# Fitting a nanobody to a bacterial polyketide cyclase

The nanobody in this study covered a mixed patch on a bacterial polyketide cyclase. On one side, a helix displayed small alanines among a tryptophan, a histidine and a leucine. Beside it, strands and loops presented more nonpolar surface and a turn carrying an aspartate and a lysine.

Target sequence: MASIVREIIVDAPPESVWATVGDFAGGAQRIAPGVFVDCRVEEGDVRALMFADGKIVRERLIARDEQSRRIVWGWLGDEVTHDNTSMQVFAEGEGRSRLVWIHDTLPDELGAWLAAAMDHLVPVFQQTLATEAKPT

Starting nanobody: EVQLVESGGGLVQPGGSLRLSCAASGFTISDYEMSWVRQAPGKGLEWIGRIDKDGKKYYNPSLQSLVTISRDNSKNTLYLQMNSLRAEDTATYYCARSLDDFGFLQYWGQGTTVTVSS

Modelled complex:
């Protein structure tokens, strides 16, 4: 199983970061507005996220816990036999947060692809969450 | 240096047609997936369509009856034909090149503006 971890220090308080990260229906477009251009909720707790090039990924919500500020979903691609993706928000002190983002995915061959995609998104998440969803 | 330059925008009346061009330099367009994306004033980005390396075309279902993507590999140029234009089609139109297979768009043109107004 490919297991990929990224920790992102965000210059925003945990409750602010969680308000975006924990919003399964609307959070993805807010966290990465130049990357995801549409998000629609479908039956079965599924979201369909559209990338700017029109490719769509579907993800099913597995768990959301307000107290621990943890959200978990699974990627539902034909290329995937198993995926468990989580984001969890911790206080880092001084009005900052630590966002822990984990993919546990099969088959193992997807690991390099996922790591590269996550690395592309890390600076996007860091910048956007720090500015707290731009007004326009 | 990779560069994309859109052209062919302007003022057009409702019901009209327009063809946009995207001249690419610094790479061969047939080696990459290429997309058209638009942004209406005060709105988010909207994907229009893409053409893959094999020439297969994919369109946003809400737009597919109104638009056609083509490319001319000898001119290294991507095209967007738009028909039956309406006021809601007023936007800045961008062409962009995909970053590998991730769905991210790596390089963007400056955009060309289309205004649909009587």
């Amino acid at each position: 199983m490919a297991s990929i971890v990224r920790e992102i220090i965000v210059d925003a308080p945990p409750e602010s970061v969680w308000a975006t990260v924990g919003d399964f229906a609307g959070g993805a477009q807010r966290i990465a507005p130049g990357v995801f251009v549409d998000c629609r909720v479908e039956e079965g707790d599924v979201r369909a996220l559209m990338f700017a090039d029109g490719k769509i990924v579907r993800e099913r919500l597995i768990a959301r816990d307000e107290q621990s500020r943890r959200i978990v979903w699974g990627w539902l691609g034909d290329e995937v036999t198993h995926d468990n993706t989580s984001m969890q928000v911790f206080a880092e002190g001084e009005g900052r947060s630590r966002l822990v983002w984990i993919h546990d995915t099969l088959p193992d061959e997807l690991g390099a692809w996922l790591a590269a995609a996550m690395d592309h998104l890390v600076p996007v998440f860091q910048q956007t969450l720090a500015t707290e969803a731009k007004p326009t | 240096e990779v560069q994309l330059v859109e052209s062919g925008g302007g003022l057009v009346q409702p019901g009209g047609s327009l063809r946009l061009s995207c001249a690419a330099s610094g790479f061969t367009i047939s080696d990459y997936e290429m997309s058209w994306v638009r942004q209406a004033p005060g709105k988010g980005l909207e994907w229009i369509g893409r053409i893959d390396k094999d020439g297969k075309k994919y369109y946003n279902p809400s737009l597919q009856s109104l638009v056609t993507i083509s490319r001319d590999n000898s001119k290294n140029t991507l095209y967007l034909q738009m028909n039956s234009l309406r006021a809601e089609d007023t936007a800045t139109y961008y062409c962009a090149r995909s970053l590998d297979d991730f769905g991210f768009l790596q390089y963007w043109g400056q955009g060309t503006t289309v205004t649909v107004s009587s």

All structures and effects on binding described here were computed, and none was measured. Residues are numbered sequentially along each chain, without an antibody numbering scheme.

In the starting model, the nanobody's CDR3 loop laid F102 and F104 against the helix. Binder W47 and R50 hydrogen-bonded to the backbone of target D53 in the turn, while binder E33 formed a salt bridge with target K55. Each variant was built from and compared with the best design so far, called the reference.

## 1. S35H/S98N

Binder S35 in CDR1 and S98 in CDR3 both grazed target D53. Replacing them with histidine and asparagine brought a large predicted loss. The variant could not be placed reliably on the target; perhaps the larger side chains crowded the turn.

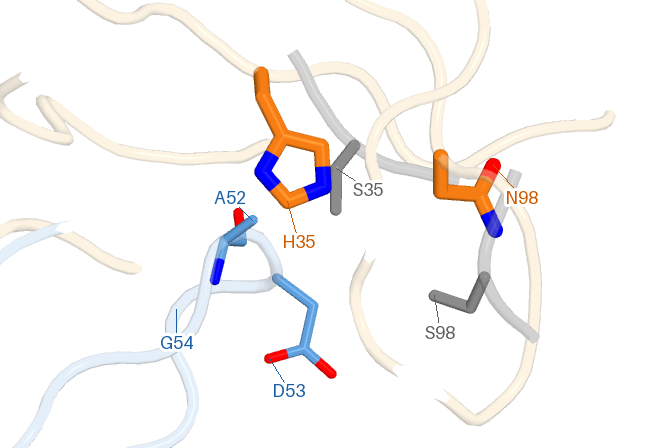
S35H and S98N near target A52, D53 and G54, with old side chains in gray, new ones in orange and target residues in blue. In every panel, a dashed line is a polar contact in that particular model; the discussion ignores those that don't recur across predictions.

## 2. S98A/F102R/G103K/L105R

Binder F102 rested on target W113, A116 and A117, and binder L105 on target A52 and D53. The nanobody's S98 and G103 brushed the turn. Changing all four was predicted to weaken binding greatly, and no dependable pose emerged. Three long, positive side chains probably suited this snug, largely nonpolar region poorly.

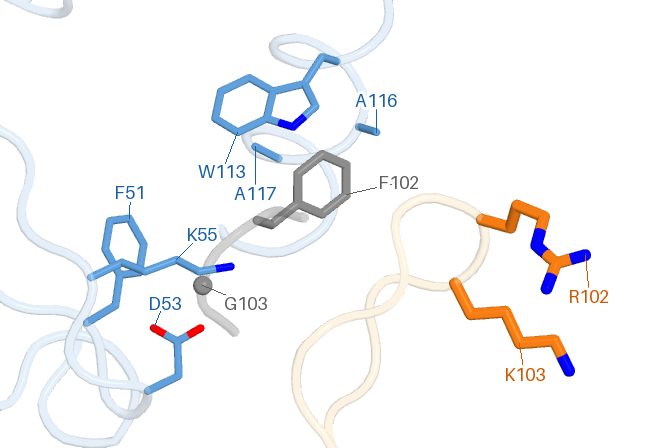
F102R and G103K overlaid on the reference pose, near target F51, D53, W113 and A117.

## 3. R50G/S98N/F102Y/F104I

Binder R50 hydrogen-bonded to target D53, with binder S98 nearby. The two CDR3 phenylalanines covered the helix, F104 also reaching target V35 and F51. The result was a large predicted loss, with no trustworthy placement. Glycine cannot supply arginine's side-chain hydrogen bond, which may have contributed.

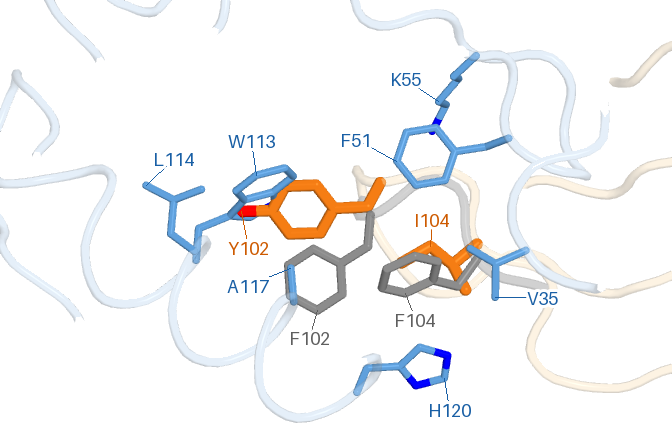
F104I and F102Y overlaid on the reference pose, near target V35, F51, W113 and H120.

## 4. S98K/L99D

Binder S98 lightly touched target D53, and binder L99 skimmed target H120. Putting charges at both positions was predicted to weaken binding sharply. Although lysine beside aspartate looks attractive on paper, no convincing complex formed. Limited room and the cost of stripping water from charged groups are plausible reasons.

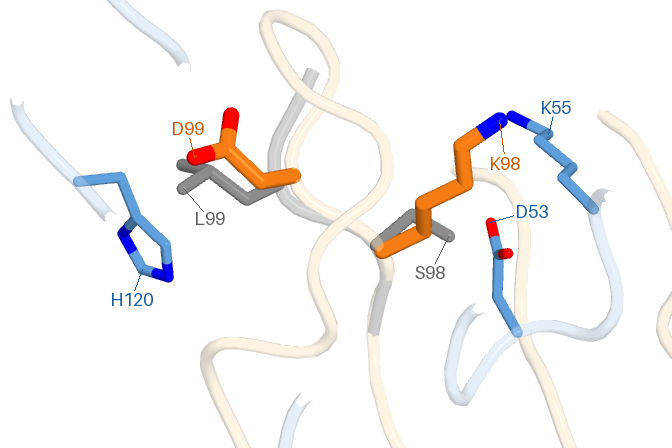
S98K and L99D overlaid on the reference pose, with target D53, K55 and H120.

## 5. K57T/Q106D

Neither binder K57 in CDR2 nor Q106 in CDR3 had a lasting contact with the target. Changing them gave a predicted gain, and this variant became the reference. The new residues made no consistent contact either, so the interface did not explain the result.

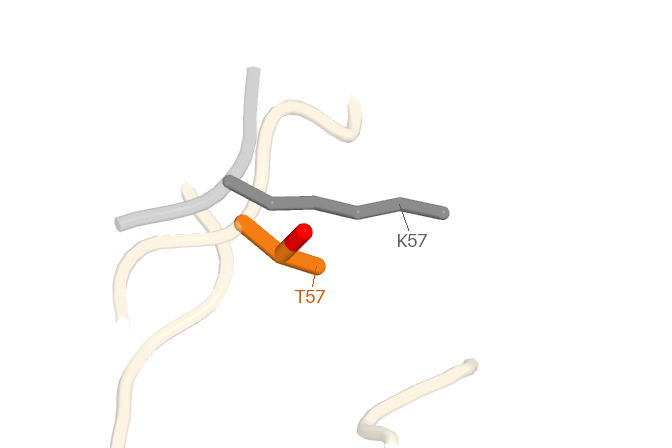
K57T, with no target residue near enough to be drawn.

## 6. D54G/S98G/F102I/F104I

Binder D54 had no regular target partner, S98 grazed the turn, and F102 and F104 lay along the helix. With two glycines and two isoleucines in their place, predicted binding was essentially unchanged, and the reference stayed.

Binder I102 kept target W113, A116 and A117, while binder I104 retained target F51, H120 and L121 but lost V35 and A117. Neither glycine held a contact. Aromatic rings therefore seemed dispensable at 102 and 104.

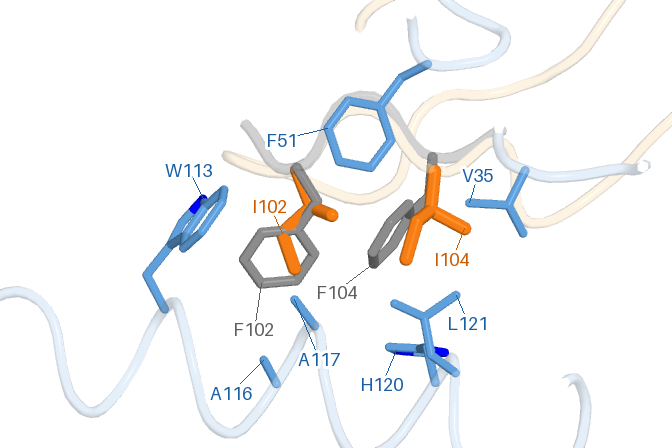
F104I and F102I among target F51, W113, A117, H120 and L121.

## 7. R50Y/S98Y/F102I/L105V

Binder R50, S98 and L105 surrounded target D53, while binder F102 sat on the helix. A large predicted loss followed these changes, leaving the pose uncertain. Since F102I had been tolerated in variant 6, suspicion fell on the turn, which faced two bulky tyrosines and a shortened side chain at binder position 105.

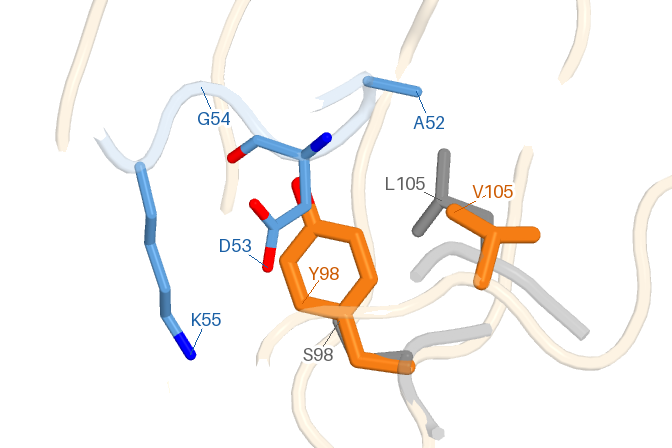
L105V and S98Y overlaid on the reference pose, beside target A52 through K55.

## 8. F102D/F104S/L105F

Binder F102 and F104 supplied the main packing against the helix, and binder L105 leaned on target A52 and D53. This combination was predicted to weaken binding severely. No reliable pose was found, probably because aspartate and serine removed much of the loop's nonpolar surface, though the ring at 105 may also have fitted badly.

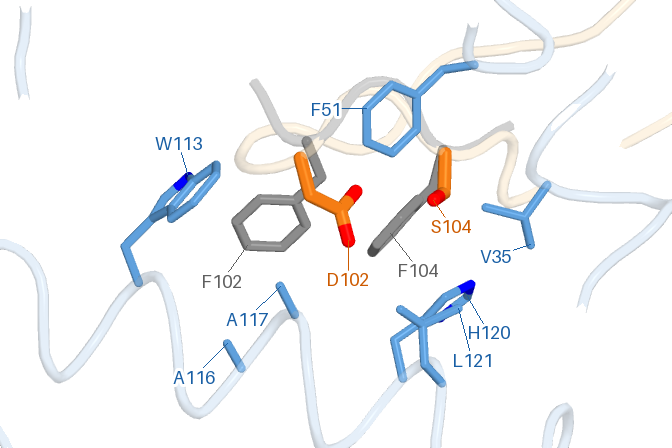
F104S and F102D overlaid on the reference pose, facing target F51, W113, A117 and L121.

## 9. L99F/D101G/F102T/F104I

In the reference, binder L99 rested against target H120, binder D101 brushed target K55 and W113, and both phenylalanines still covered the helix. Reworking these positions yielded a predicted gain, and all four changes were carried forward.

Binder F99 now met target A116, T102 met target W113 and A117, and I104 met target A117, H120 and L121. G101 kept the same glancing contacts. The backbone of binder D100 gained a hydrogen bond to target W113, and binder L45 reached target G34. A flexible glycine and smaller side chains may have let the loop settle differently, but no single change could be credited.

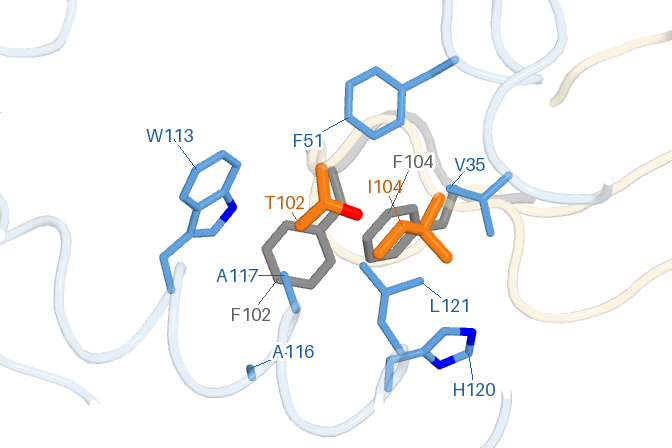
F104I and F102T with target W113, A116, A117, H120 and L121.

## 10. D100F/T102Y/G103V/I104Y

Binder D100 hydrogen-bonded to target W113, binder T102 and I104 lay on the helix, and G103 skirted the turn. Enlarging all four produced a large predicted loss and no credible placement. Three added rings and a valine were probably more than the space could hold.

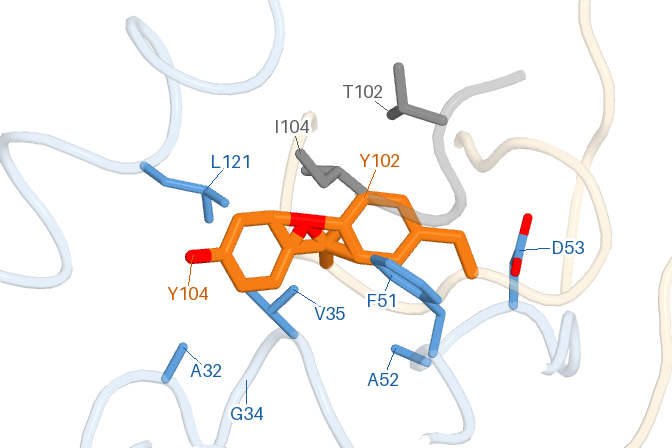
T102Y and I104Y overlaid on the reference pose, near target V35, F51, D53 and L121.

## 11. D52E/S98G/D100G/T102I

Binder D52 had no stable contact, S98 grazed the turn, and D100 and T102 both leaned on target W113. These changes were predicted to weaken binding.

Binder G100 kept the backbone hydrogen bond but lost its packing against target W113, while I102 preserved threonine's partners and G98 lost touch with the turn. Binder E52 brushed target K55. Elsewhere, binder R50 and I104 gained packing with target D53 and F51 respectively, and binder L45 left target G34. Thinner coverage of the tryptophan may have outweighed the additions.

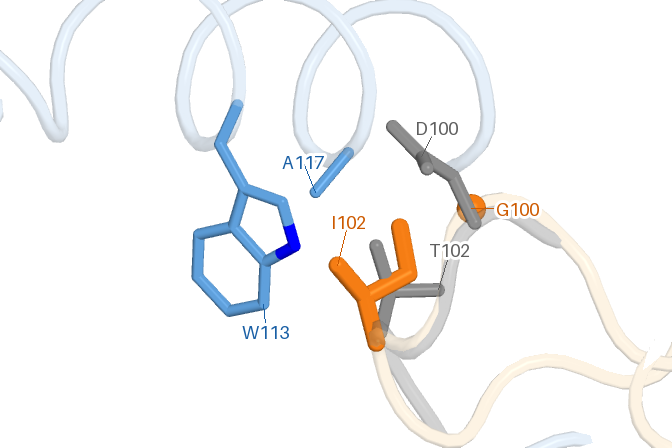
T102I and D100G beside target W113 and A117.

## 12. R50G/F99V

Binder R50 bonded to the backbone of target D53 and lay along target K55, while binder F99 covered target A116. Shrinking both led to a large predicted loss, with no settled pose. The arginine's hydrogen bond and packing may have been worth more than any relief from repulsion with the target lysine, although the lost ring could also have mattered.

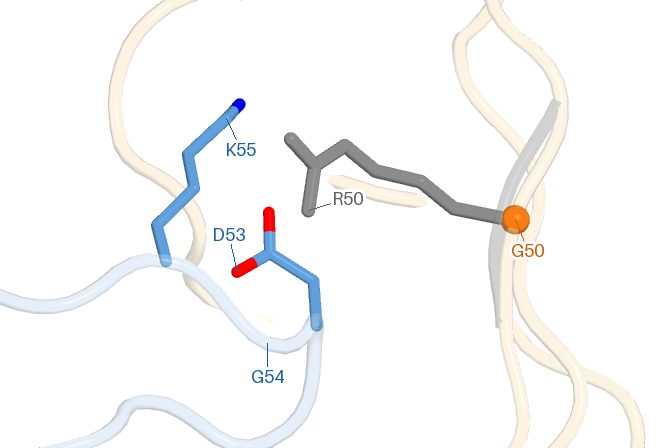
R50G overlaid on the reference pose, next to target D53, G54 and K55.

## 13. S35H/G103N

Binder S35 and G103 made only glancing contact with the turn around target D53. Histidine and asparagine there were predicted to weaken binding greatly, and the complex could not be modelled with confidence. A light contact can mark a tight space where only a small residue fits, which seemed likely here.

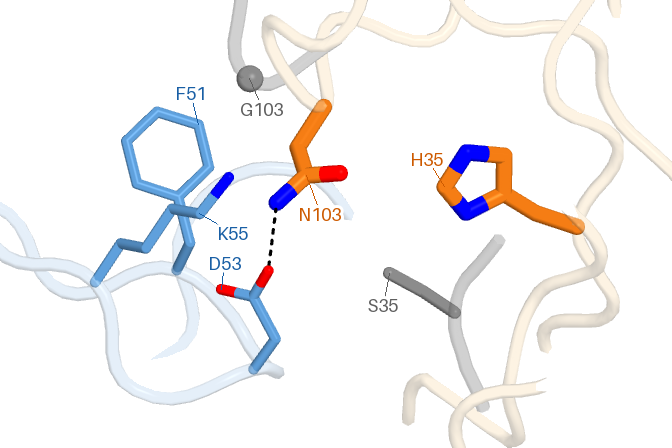
G103N and S35H near target F51, D53 and K55.

## 14. F99L/T102I

Binder F99 touched target A116, and binder T102 touched target W113 and A117. Restoring leucine at 99 alongside isoleucine at 102 gave a predicted loss.

L99 returned to target H120, I102 kept the same partners, and binder I104 picked up target F51. However, the hydrogen bond from binder D100 to target W113 disappeared. F99, T102 or both may have helped hold the loop in a favorable shape.

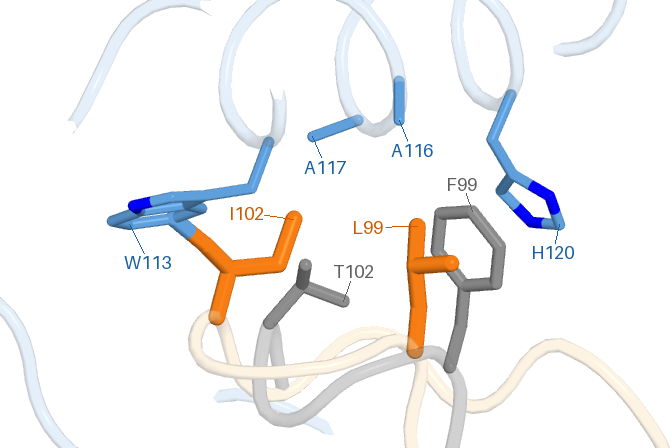
T102I and F99L along target W113, A116, A117 and H120.

## 15. D52E/K56S/S98G

Binder D52 and K56 in CDR2 lacked persistent target contacts, and binder S98 just reached target D53. This set was predicted to strengthen binding and became the reference.

None of the new residues held a contact, but binder R50 gained packing against target D53, while binder L45 lost target G34. Glycine at 98 may have given the turn room, though the contacts offered no firm explanation. Variant 11 had also included D52E/S98G, so the different outcomes lay with the accompanying changes.

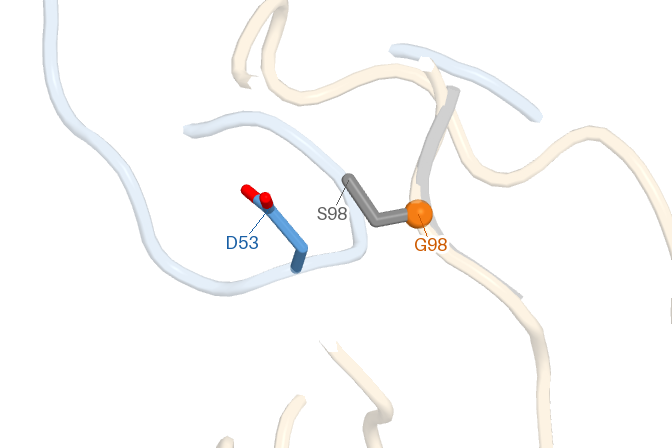
S98G beside target D53.

## 16. S35L/F99W/I104R

Binder S35 now sat against target D53, F99 against target A116, and I104 against target A117, H120 and L121. The predicted loss from replacing them was large, and no clear pose remained. Arginine probably brought charge into a mostly nonpolar patch, while leucine and tryptophan may have added crowding.

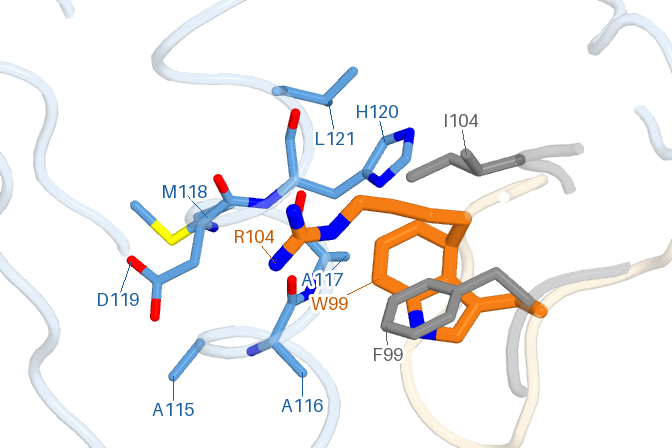
I104R and F99W overlaid on the reference pose, along target A115 through L121.

## 17. F99Y/D100N/L105K

Binder F99 and D100 engaged the helix at target A116 and W113, and binder L105 covered target A52 and D53. Predicted binding fell steeply with these changes, and the variant had no reliable placement. The first two were chemically modest, making the charge at 105 the likeliest cause, though it was not tested alone.

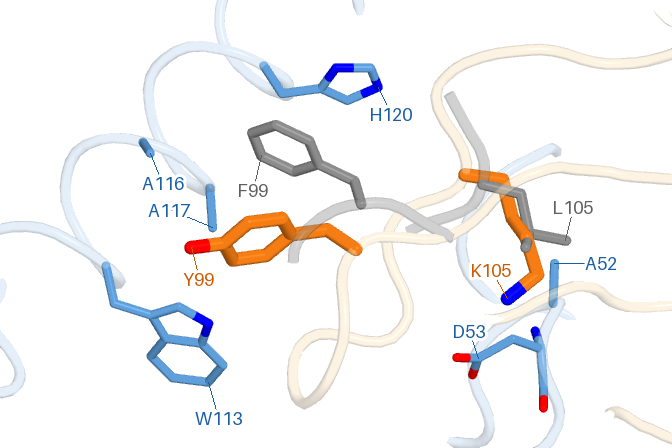
F99Y and L105K overlaid on the reference pose, with target A52, D53, W113 and A116.

## 18. G101N/G103D/L105M/D106Y

Binder G101 skimmed target K55 and W113, G103 and L105 bordered the turn, and D106 grazed target H120. Together the changes caused a large predicted loss, leaving the binding mode unresolved. Removing both glycines may have strained the loop, and aspartate at 103 would have sat near the like-charged target D53.

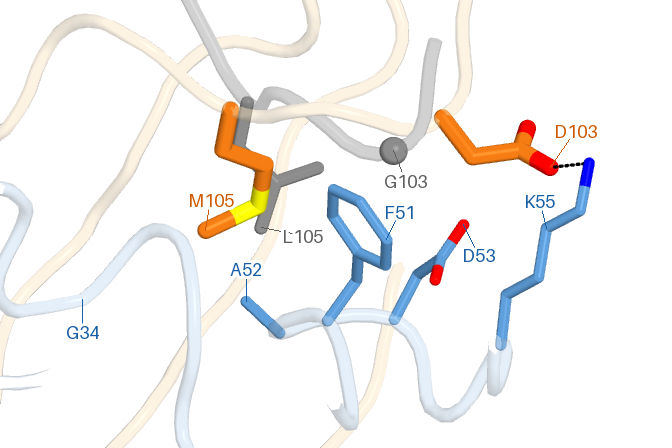
G103D and L105M near target F51, A52, D53 and K55.

## What this target wants from a binder

Variant 15 was the best design, with a large predicted gain over the start. It combined K57T/Q106D, L99F/D101G/F102T/F104I and D52E/K56S/S98G.

Final nanobody: EVQLVESGGGLVQPGGSLRLSCAASGFTISDYEMSWVRQAPGKGLEWIGRIEKDGSTYYNPSLQSLVTISRDNSKNTLYLQMNSLRAEDTATYYCARGFDGTGILDYWGQGTTVTVSS

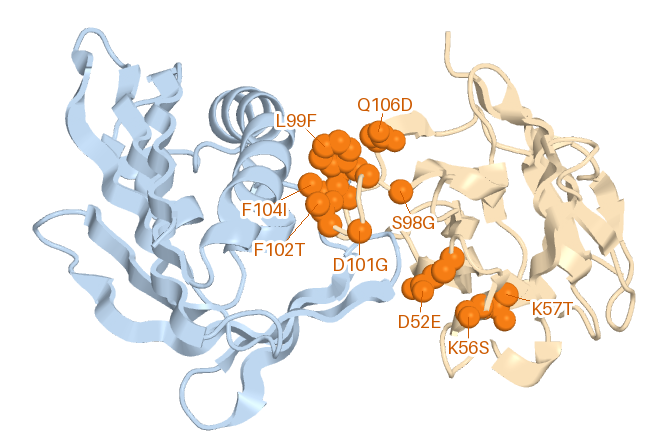
The final complex, with the target in pale blue, the binder in pale orange and side chains that differ from the start as orange spheres.

At the target's A52 to K55 turn, the predictions favored keeping the original grip: binder W47 and R50 for backbone hydrogen bonds, E33 for the salt bridge, and L105 and W108 for nonpolar packing, with L45 on target V37 nearby. They also favored small binder residues around the turn, namely serine at 35, glycine at 103, and glycine or serine at 98.

Along the target helix, they favored binder F99, a compact T102 and a nonpolar I104, with G101 in the loop and the D100 backbone bonded to target W113. These preferences emerged in combinations, and some favored changes lay outside the contact surface.

The predictions argued against adding bulk at binder 35, 98 or 103, replacing R50 or L105, and placing charge at 102 or 104. Overall, they favored a binder that left the turn room and met the helix with closely fitting, uncharged side chains.